The target was antibiotic biosynthesis monooxygenase, or possibly one domain of it.

Target sequence: MIARLWHGRTPTEKADDYLAFLQQRALPDYRSTPGNIAAYILRRAEGEVTHFTTLTYWHSLESIEAFAGSDISQAKYYPEDADFLLEYEATVQHSELYS

Starting antibody Fv, with the heavy and light chains each numbered sequentially: VH: EVQLVQSGAEVKKPGASVKVSCKASGYTFTRSLMYWVRQAPGQGLEWIGEIEPFDGKTNFNEKFKSRATLTVDTSTSTAYLELSSLRSEDTAVYYCARGFRFDYWGQGTLVTVSS VL: DIQMTQSPSSLSASVGDRVTITCKASQNIYNNLAWFQQKPGKAPKGLIYSASKLQSGVPSRFSGSGSGTDFTLTISSLQPEDFATYYCQQYYNRPYTFGQGTKVEIK

Backbone model:
């Protein structure tokens, strides 16, 4: 089992809208990809900036390629992200998940 | 000011196709998803699908997937819904809507399918 | 598909009344719930997103509550312009689905 973590930051005043956007757009995309096990959003306010992490679980790296393309380490962005994100982190982390 | 202006009402026979246009203005067309929703007379709302104008990626309600085509023309900021093999139960007002939460809607296009 | 069931299907009320409309999802949708208002011959208008967050420009007499499977739209003091049909909509998973609507009529 593989965990994929993406991180981004928004102005805190946009955080509620960005959460709703991620829930409506990103999470359904994850969940509809074969081999996705689960998808969650972590949110942490830090003053005027709010951190977002998408935490997704996958059967394999091959399953992630179906979502992210051949270079799975590259972050994927939606056009709407330009309305919310303070910066675009170029890469995402993958980790083996044990319980 | 964001506006979505749809094409006029259509009357079609069963088995025909219809193409509804939705011309967008007041925002960057390629920076917002476009949804299509319909409403049969006296009935509720039904999501048809969505298109990402940036790259043309679509998602459909499985009910419509075999008969619906969504396209965009970014040079005219226009989205299109084409529905083929029309049936009488396809009589409805068809709406385009922009963005998450469906925050801007077109005025609707009545499509009447009569035998 | 996630089925959304509204109650009641219709109601009659007077100006100034408190109106409550409920919406039940067939599975946990967390807070992924919107409410819409639609007047005859018009496109729907968004009222509430994320179950309880008011859309910009929506009067404060509208409120939403609930999470998981059970949700409520409340109009604290009904106004003449509030006679309309109200829809809930889930956006947890595709296809995005609407409740069947609740028609609020003048008594």
């Amino acid at each position: 089992m593989i965990a994929r973590l993406w991180h981004g930051r928004t102005p805190t005043e946009k955080a509620d809208d960005y959460l709703a956007f991620l829930q409506q757009r990103a999470l359904p995309d994850y969940r509809s990809t074969p081999g996705n096990i689960a998808a969650y959003i972590l949110r942490r306010a830090e003053g005027e900036v709010t951190h977002f992490t998408t935490l997704t679980y996958w059967h394999s790296l091959e399953s992630i390629e179906a979502f992210a393309g051949s270079d799975i380490s590259q972050a994927k962005y939606y056009p709407e992200d330009a309305d919310f994100l303070l910066e675009y982190e170029a890469t995402v982390q993958h980790s083996e998940l044990y319980s | 000011e964001v506006q979505l202006v749809q094409s006029g009402a259509e009357v079609k026979k069963p088995g025909a196709s219809v193409k509804v246009s939705c011309k967008a203005s007041g925002y960057t067309f390629t920076r917002s998803l476009m949804y299509w929703v319909r409403q049969a007379p006296g009935q509720g709302l039904e999501w048809i699908g969505e298109i990402e104008p940036f790259d043309g990626k679509t998602n459909f309600n499985e009910k419509f997937k075999s008969r619906a085509t969504l396209t965009v023309d970014t040079s005219t900021s226009t989205a299109y819904l084409e529905l083929s093999s029309l049936r009488s139960e396809d009589t409805a007002v068809y709406y385009c809507a922009r963005g998450f939460r469906f925050d801007y809607w077109g005025q609707g296009t009545l499509v009447t399918v009569s035998s | 598909d996630i089925q959304m069931t509204q109650s009641p299907s219709s109601l009659s009320a007077s100006v100034g009344d408190r109106v409550t409309i409920t919406c039940k999802a067939s599975q946990n949708i967390y807070n992924n719930l919107a409410w819409f208002q639609q007047k005859p011959g018009k496109a729907p208008k968004g009222l509430i997103y994320s179950a309880s967050k008011l859309q910009s420009g929506v009067p404060s007499r509208f409120s939403g509550s609930g999470s998981g499977t059970d949700f409520t739209l409340t109009i604290s003091s009904l106004q003449p312009e509030d006679f309309a049909t109200y829809y809930c909509q889930q956006y947890y998973n595709r296809p995005y689905t609407f409740g069947q609507g609740t028609k609020v009529e003048i008594k």

Every structure and every change in binding described here was a computational prediction, based on how a model judged the interface, and none was measured.

The first candidate combined light Tyr92Glu and light Asn93Trp, and its predicted binding was much weaker than that of the starting design. Both original CDR-L3 residues had lain against target Arg31, with Tyr92 also hydrogen-bonding to it through the backbone. The altered antibody could not be placed reliably on the target, so there were no new contacts to read, and neither substitution could be blamed alone.

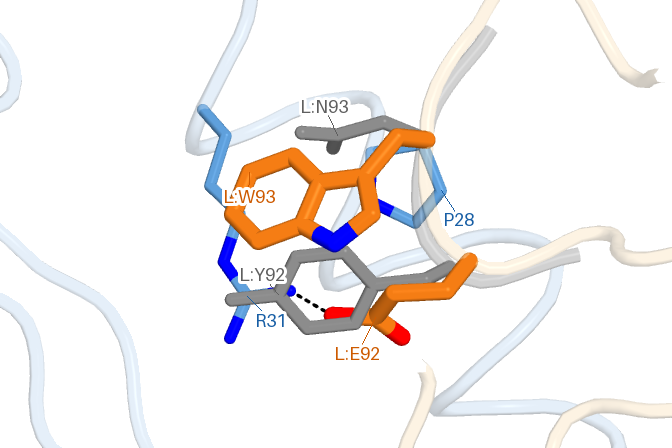
Light Tyr92Glu and Asn93Trp near target Pro28 and Arg31, with old side chains in gray, new ones in orange and target residues in blue. Only one of the repeated predictions is pictured each time, with dashes for its possible hydrogen bonds; the text counts only contacts that most of the models share.

Heavy Tyr35Phe, in CDR-H1, left predicted binding about the same. The tyrosine had only grazed target Gln24, and the phenylalanine did likewise. The hydroxyl seemed to contribute little in this setting, and the starting design was kept.

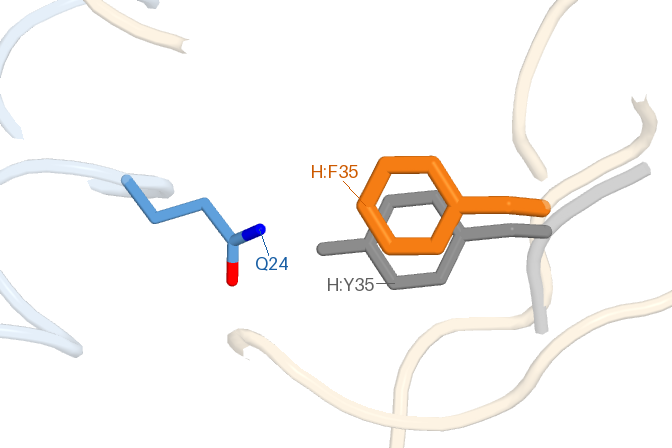
Heavy Tyr35Phe beside target Gln24.

With heavy Ser32Asn, in the same loop, predicted binding was again essentially unchanged. Serine and asparagine each just brushed target Glu80, so the longer polar side chain found no new partner and was not adopted.

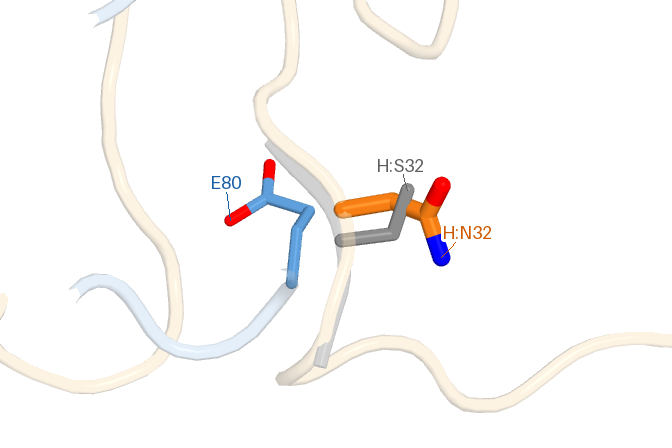
Heavy Ser32Asn beside target Glu80.

The next candidate paired light Tyr91Glu with light Tyr96Ile in CDR-L3 and made no appreciable difference to predicted binding. Glu91 rested on target Gln24 as the tyrosine had. Tyr96 had hydrogen-bonded to the Gln24 backbone and packed against target Pro28, whereas the shorter isoleucine held no lasting contact.

Around them, heavy Arg101 lost its backbone hydrogen bond with Gln24, and light Arg94 let go of target Pro28 and Asp29. Heavy Arg31 gained packing on target Ala82, and light Asn93 a hydrogen bond to target Arg31. These shifts may have offset one another, and the pair was set aside.

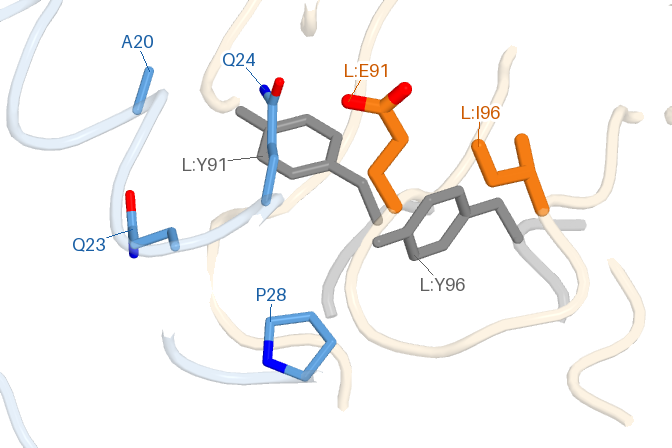
Light Tyr91Glu and Tyr96Ile with target Ala20, Gln23, Gln24 and Pro28.

Predicted binding became weaker with light Ser50Asp. This CDR-L2 serine had sat at the fringe of target Ala20 and Gln23. The aspartate pressed against Ala20, while light Arg94 lost its packing on target Pro28. A larger, charged group was probably a poor match for the alanine's methyl, and the starting design remained the best design so far.

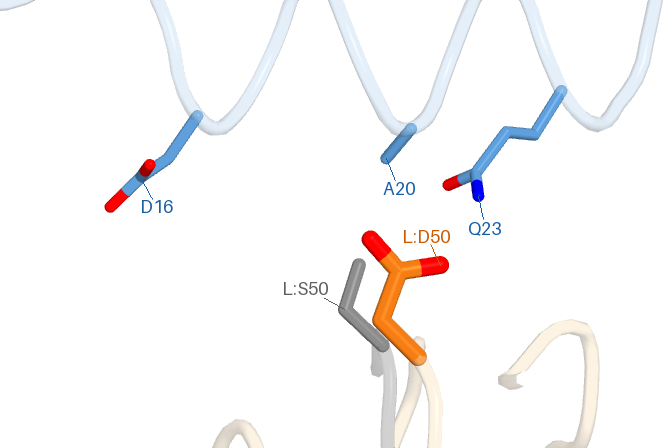
Light Ser50Asp with target Asp16, Ala20 and Gln23.

Light Tyr49Glu, at the adjacent framework position, had little effect on predicted binding. The tyrosine had hydrogen-bonded to target Asp17 and covered Ala20; the glutamate did neither and brought a like charge close to Asp17. However, light Lys53 switched its salt bridge from target Asp16 to Asp17, perhaps easing the repulsion, and light Tyr91 picked up packing on target Gln23. The substitution was not retained.

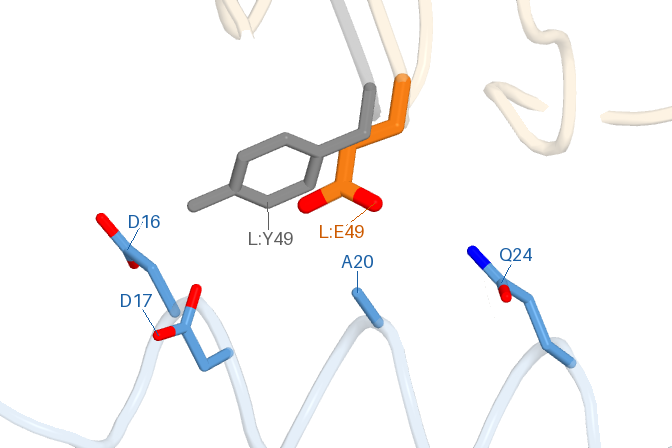
Light Tyr49Glu with target Asp16, Asp17, Ala20 and Gln24.

Heavy Arg31Met weakened predicted binding and was dropped. The CDR-H1 arginine had formed a salt bridge with target Asp83, which the uncharged methionine replaced with packing on target Pro79. Light Tyr91 also gained contact with target Gln23, but the added packing apparently did not make up for the charge pair.

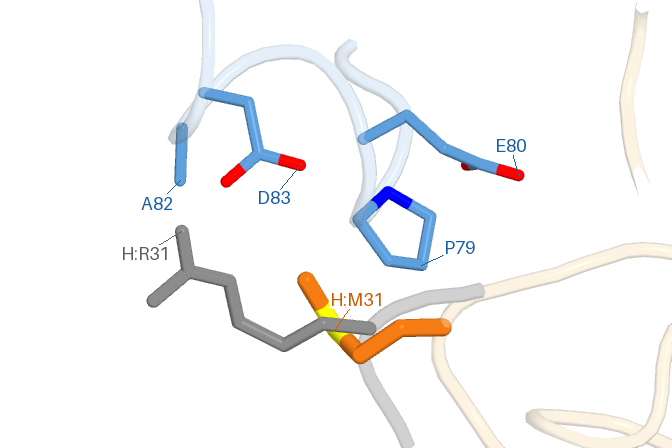
Heavy Arg31Met with target Pro79, Glu80, Ala82 and Asp83.

For light Tyr49Phe, predicted binding stayed about level. The ring still lay on target Ala20, but without a hydroxyl it could not hydrogen-bond to Asp17. Heavy Phe100, in CDR-H3, added packing on target Gln24. As with the glutamate, the lost bond appeared dispensable, and the starting design stood.

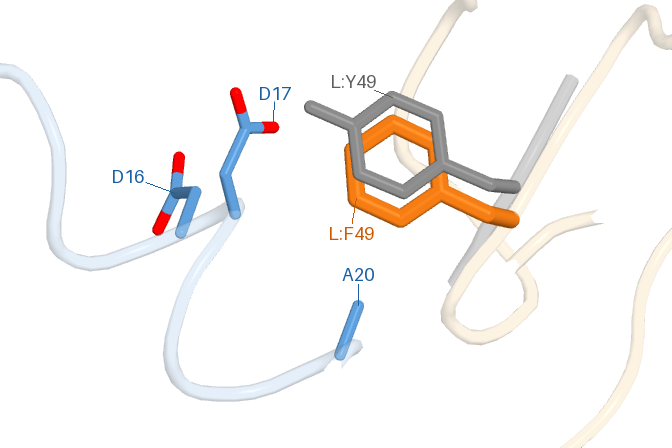
Light Tyr49Phe with target Asp16, Asp17 and Ala20.

A candidate carrying heavy Glu52Asn and light Asn31Lys was predicted to bind much more weakly. In CDR-H2, Glu52 had made a salt bridge with target Arg25 and packed on Pro79, despite lying near the like charge of Glu80. In CDR-L1, Asn31 had hydrogen-bonded to target Gln23. No dependable binding arrangement emerged once both were replaced. Removing the charge opposite Arg25 was a plausible cause, though this discarded pair could not separate the effects.

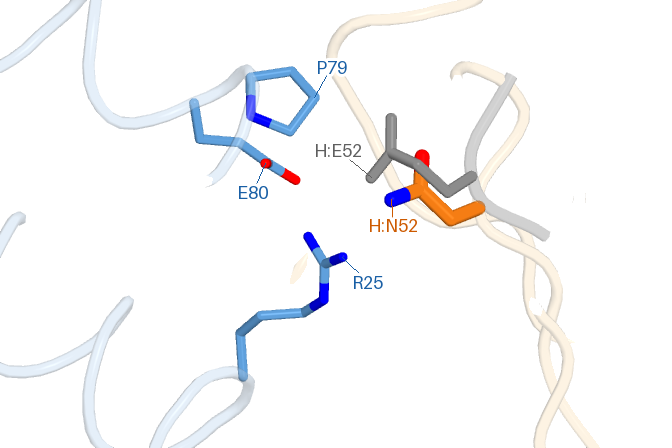
Heavy Glu52Asn with target Arg25, Pro79 and Glu80.

Heavy Arg101Lys together with light Tyr91Asp gave stronger predicted binding. The CDR-H3 lysine preserved the arginine's salt bridge with target Asp17, though not its backbone hydrogen bond with Gln24. Asp91 packed on Gln24 in place of the tyrosine. Heavy Tyr35 now hydrogen-bonded to that glutamine and heavy Phe100 packed against it, while light Arg94 lost its packing on target Pro28.

The smaller side chains may have let their neighbours settle around Gln24, but the gain could only be credited to the pair. Both were carried forward in the new best design so far.

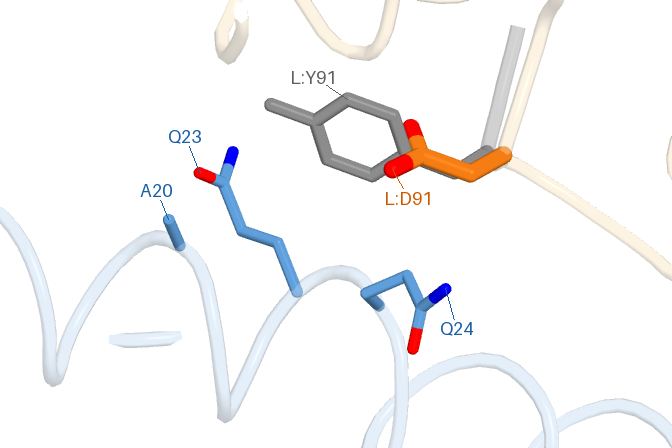
Light Tyr91Asp with target Ala20, Gln23 and Gln24.

On this background, light Tyr49Phe produced no real change in predicted binding. It again gave up the hydrogen bond to target Asp17 and kept the packing on Ala20. Heavy Lys101 still paired with Asp17, which may have made the hydroxyl redundant. The tyrosine stayed.

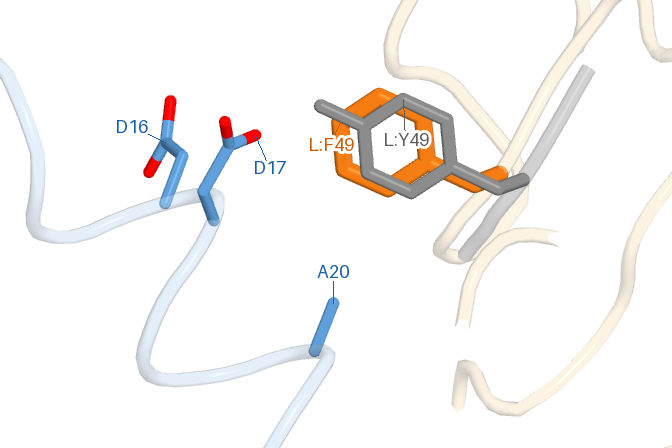
Light Tyr49Phe beside target Asp16, Asp17 and Ala20.

Light Tyr96Phe strengthened predicted binding. The tyrosine's hydrogen bond to the backbone of target Gln24 gave way to packing of the phenyl ring on that residue, and heavy Phe100 lost its own packing there. A hydroxyl has to shed water to enter an interface, and its bond here may not have repaid that cost. Phenylalanine also kept the reach that the earlier isoleucine seemed to lack. This candidate became the best design so far.

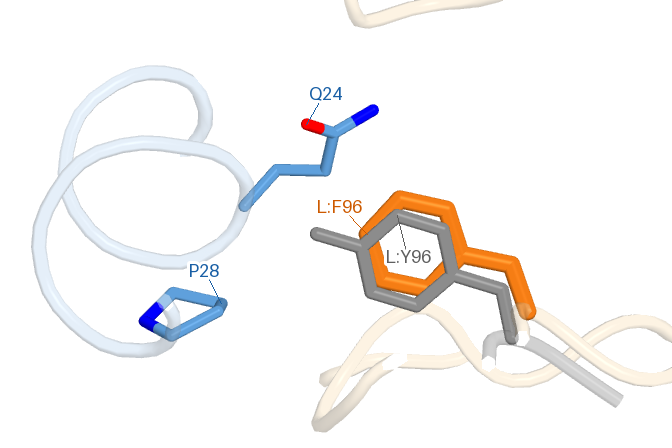
Light Tyr96Phe with target Gln24 and Pro28.

With light Ser50Arg, predicted binding was weaker. Where serine had only skimmed target Ala20, arginine formed a salt bridge with Asp16, hydrogen-bonded to the Asp16 backbone and to Gln23, and packed on Leu19 and Ala20. Heavy Phe100 also regained target Gln24. Against that, the new charge came close to target Arg43, and light Asn93 lost its hydrogen bond to target Arg31.

Since both an acid and a base had fared worse than serine, this position probably suited a small, neutral residue, however many contacts a larger one offered. Serine was kept.

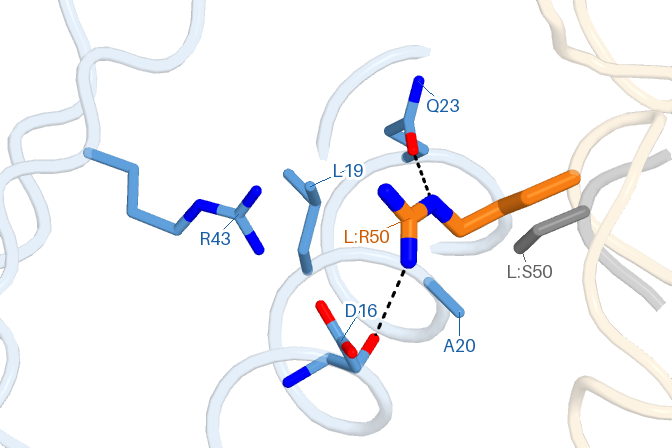
Light Ser50Arg with target Asp16, Leu19, Ala20, Gln23 and Arg43.

Light Arg94Tyr, in CDR-L3, led to weaker predicted binding. The arginine had formed a salt bridge with target Asp29 while sitting near the like charge of Arg25. Tyrosine removed both interactions and lay against target Pro28 and Ser32. Light Phe96 gained packing on Pro28, but light Asn93 lost its hydrogen bond to target Arg31. The polar contacts seemed worth more than the packing, and the substitution was not taken up.

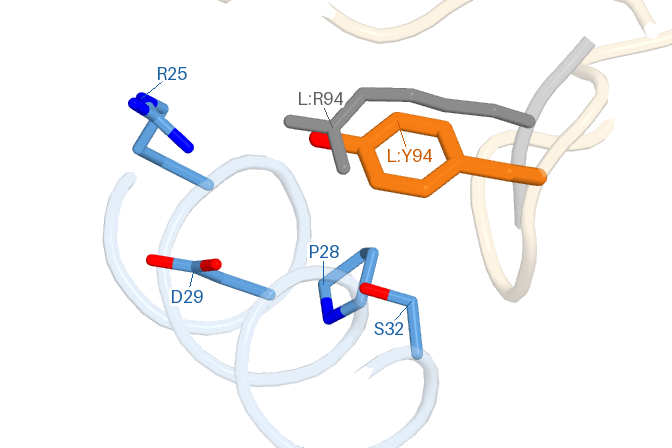
Light Arg94Tyr with target Arg25, Pro28, Asp29 and Ser32.

Predicted binding was far weaker with heavy Glu52Gly. The salt bridge to target Arg25 and the packing on Pro79 vanished, and the antibody shifted on the target, leaving the glycine in only glancing contact with target Pro34. Light Arg94 no longer sat near Arg25, but that relief did not rescue the candidate. Together with the earlier pair containing Glu52Asn, this suggested that the glutamate held the antibody in register, although glycine may also have loosened the loop. Glu52 remained.

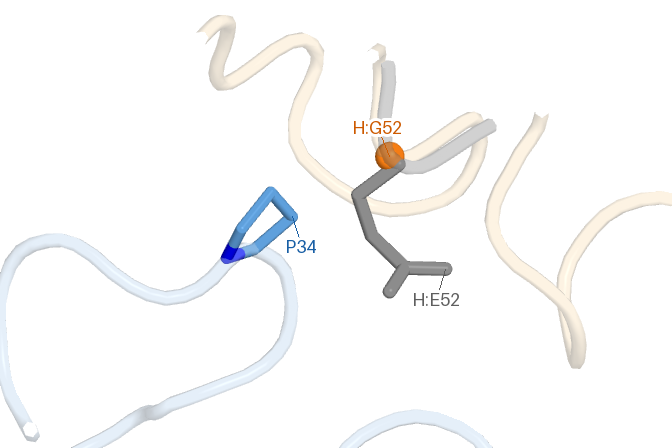
Heavy Glu52Gly near target Pro34, with the old binder superposed on the new pose.

Light Arg94Ile also came out weaker in predicted binding and was left behind. Isoleucine packed on target Ser32 but could not replace the salt bridge to Asp29. Heavy Glu50 gained a salt bridge with target Arg25, and, as with tyrosine, light Phe96 reached target Pro28 while light Asn93 lost its bond to target Arg31. Aromatic and aliphatic replacements thus both pointed to the value of arginine here.

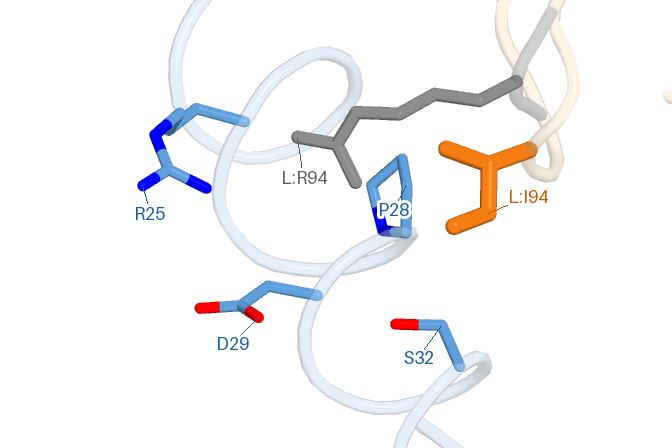
Light Arg94Ile with target Arg25, Pro28, Asp29 and Ser32.

Heavy Leu33Asn, in CDR-H1, made predicted binding stronger. Leucine had packed on target Arg25 and made a backbone hydrogen bond with Glu80. Asparagine kept both and added a hydrogen bond to Arg25, while heavy Phe100 exchanged a backbone hydrogen bond with target Gln24 for packing on it. An amide of roughly leucine's size probably suited the arginine because it offered a polar partner without sacrificing the fit. This was now the best design so far.

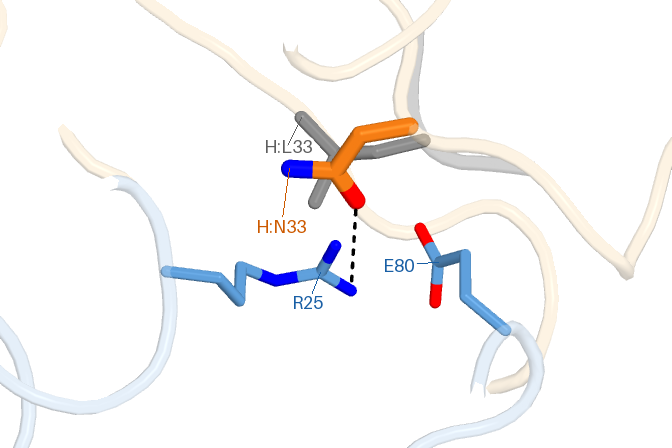
Heavy Leu33Asn with target Arg25 and Glu80.

Added to that design, light Tyr49Phe left predicted binding much as it was. The ring stayed on target Ala20, the hydrogen bond to Asp17 went, and light Asn32 gained one to target Gln23. With no clear advantage either way, the tyrosine was retained.

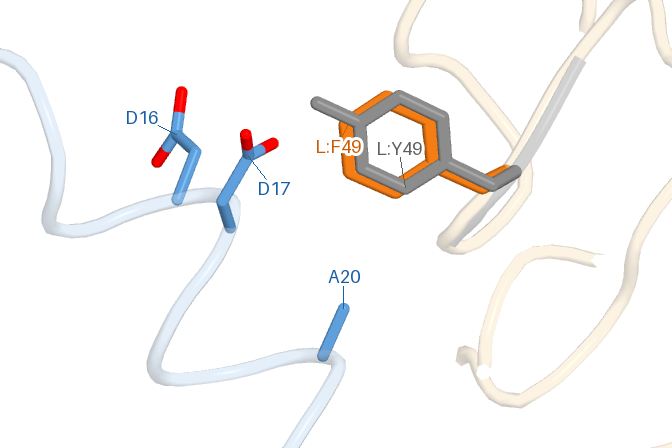
Light Tyr49Phe near target Asp16, Asp17 and Ala20.

The best design overall carried heavy Leu33Asn and Arg101Lys with light Tyr91Asp and Tyr96Phe. Its interface was modelled with confidence, and its predicted binding was much stronger than that of the starting design.

Final sequences: VH: EVQLVQSGAEVKKPGASVKVSCKASGYTFTRSNMYWVRQAPGQGLEWIGEIEPFDGKTNFNEKFKSRATLTVDTSTSTAYLELSSLRSEDTAVYYCARGFKFDYWGQGTLVTVSS VL: DIQMTQSPSSLSASVGDRVTITCKASQNIYNNLAWFQQKPGKAPKGLIYSASKLQSGVPSRFSGSGSGTDFTLTISSLQPEDFATYYCQQDYNRPFTFGQGTKVEIK

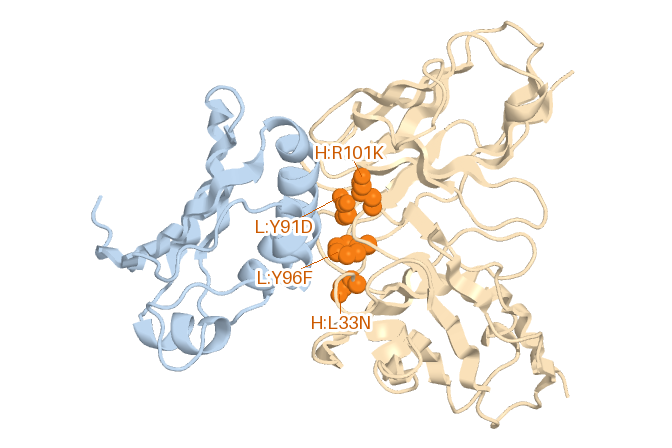
The final complex, with the target in pale blue, the antibody in pale orange and the side chains that differ from the start as orange spheres.

On this largely helical surface, the predictions favored well-placed charge pairs around a compact packed centre. Target Arg25 was best served by an acid at heavy 52 and a small amide at heavy 33. The target's acids called for basic partners: heavy Arg31 for Asp83 and light Arg94 for Asp29. In the final model, heavy Lys57 also met Asp29, heavy Lys101 met Asp17 and light Lys53 met Asp16.

Around target Gln24, the predictions favored a plain aromatic ring at light 96, which also covered Pro28, and aspartate at light 91 in combination with lysine at heavy 101. Heavy Phe100 lay across target Asp17, Ala20, Phe21, Gln24 and Phe84, and heavy Phe54 rested on Pro79, though neither was varied. Light 49 was tolerant, and heavy 32 and 35 accepted conservative substitutions in the starting design.

The predictions argued against removing heavy Glu52, trading the arginines at heavy 31 or light 94 for hydrophobic residues, placing a larger charged residue at light 50, or changing light Tyr92 and Asn93 together to glutamate and tryptophan beside target Arg31. Extra contacts alone did not bring stronger predicted binding; the gains came from substitutions that preserved the salt bridges and refined the fit around Gln24 and Arg25.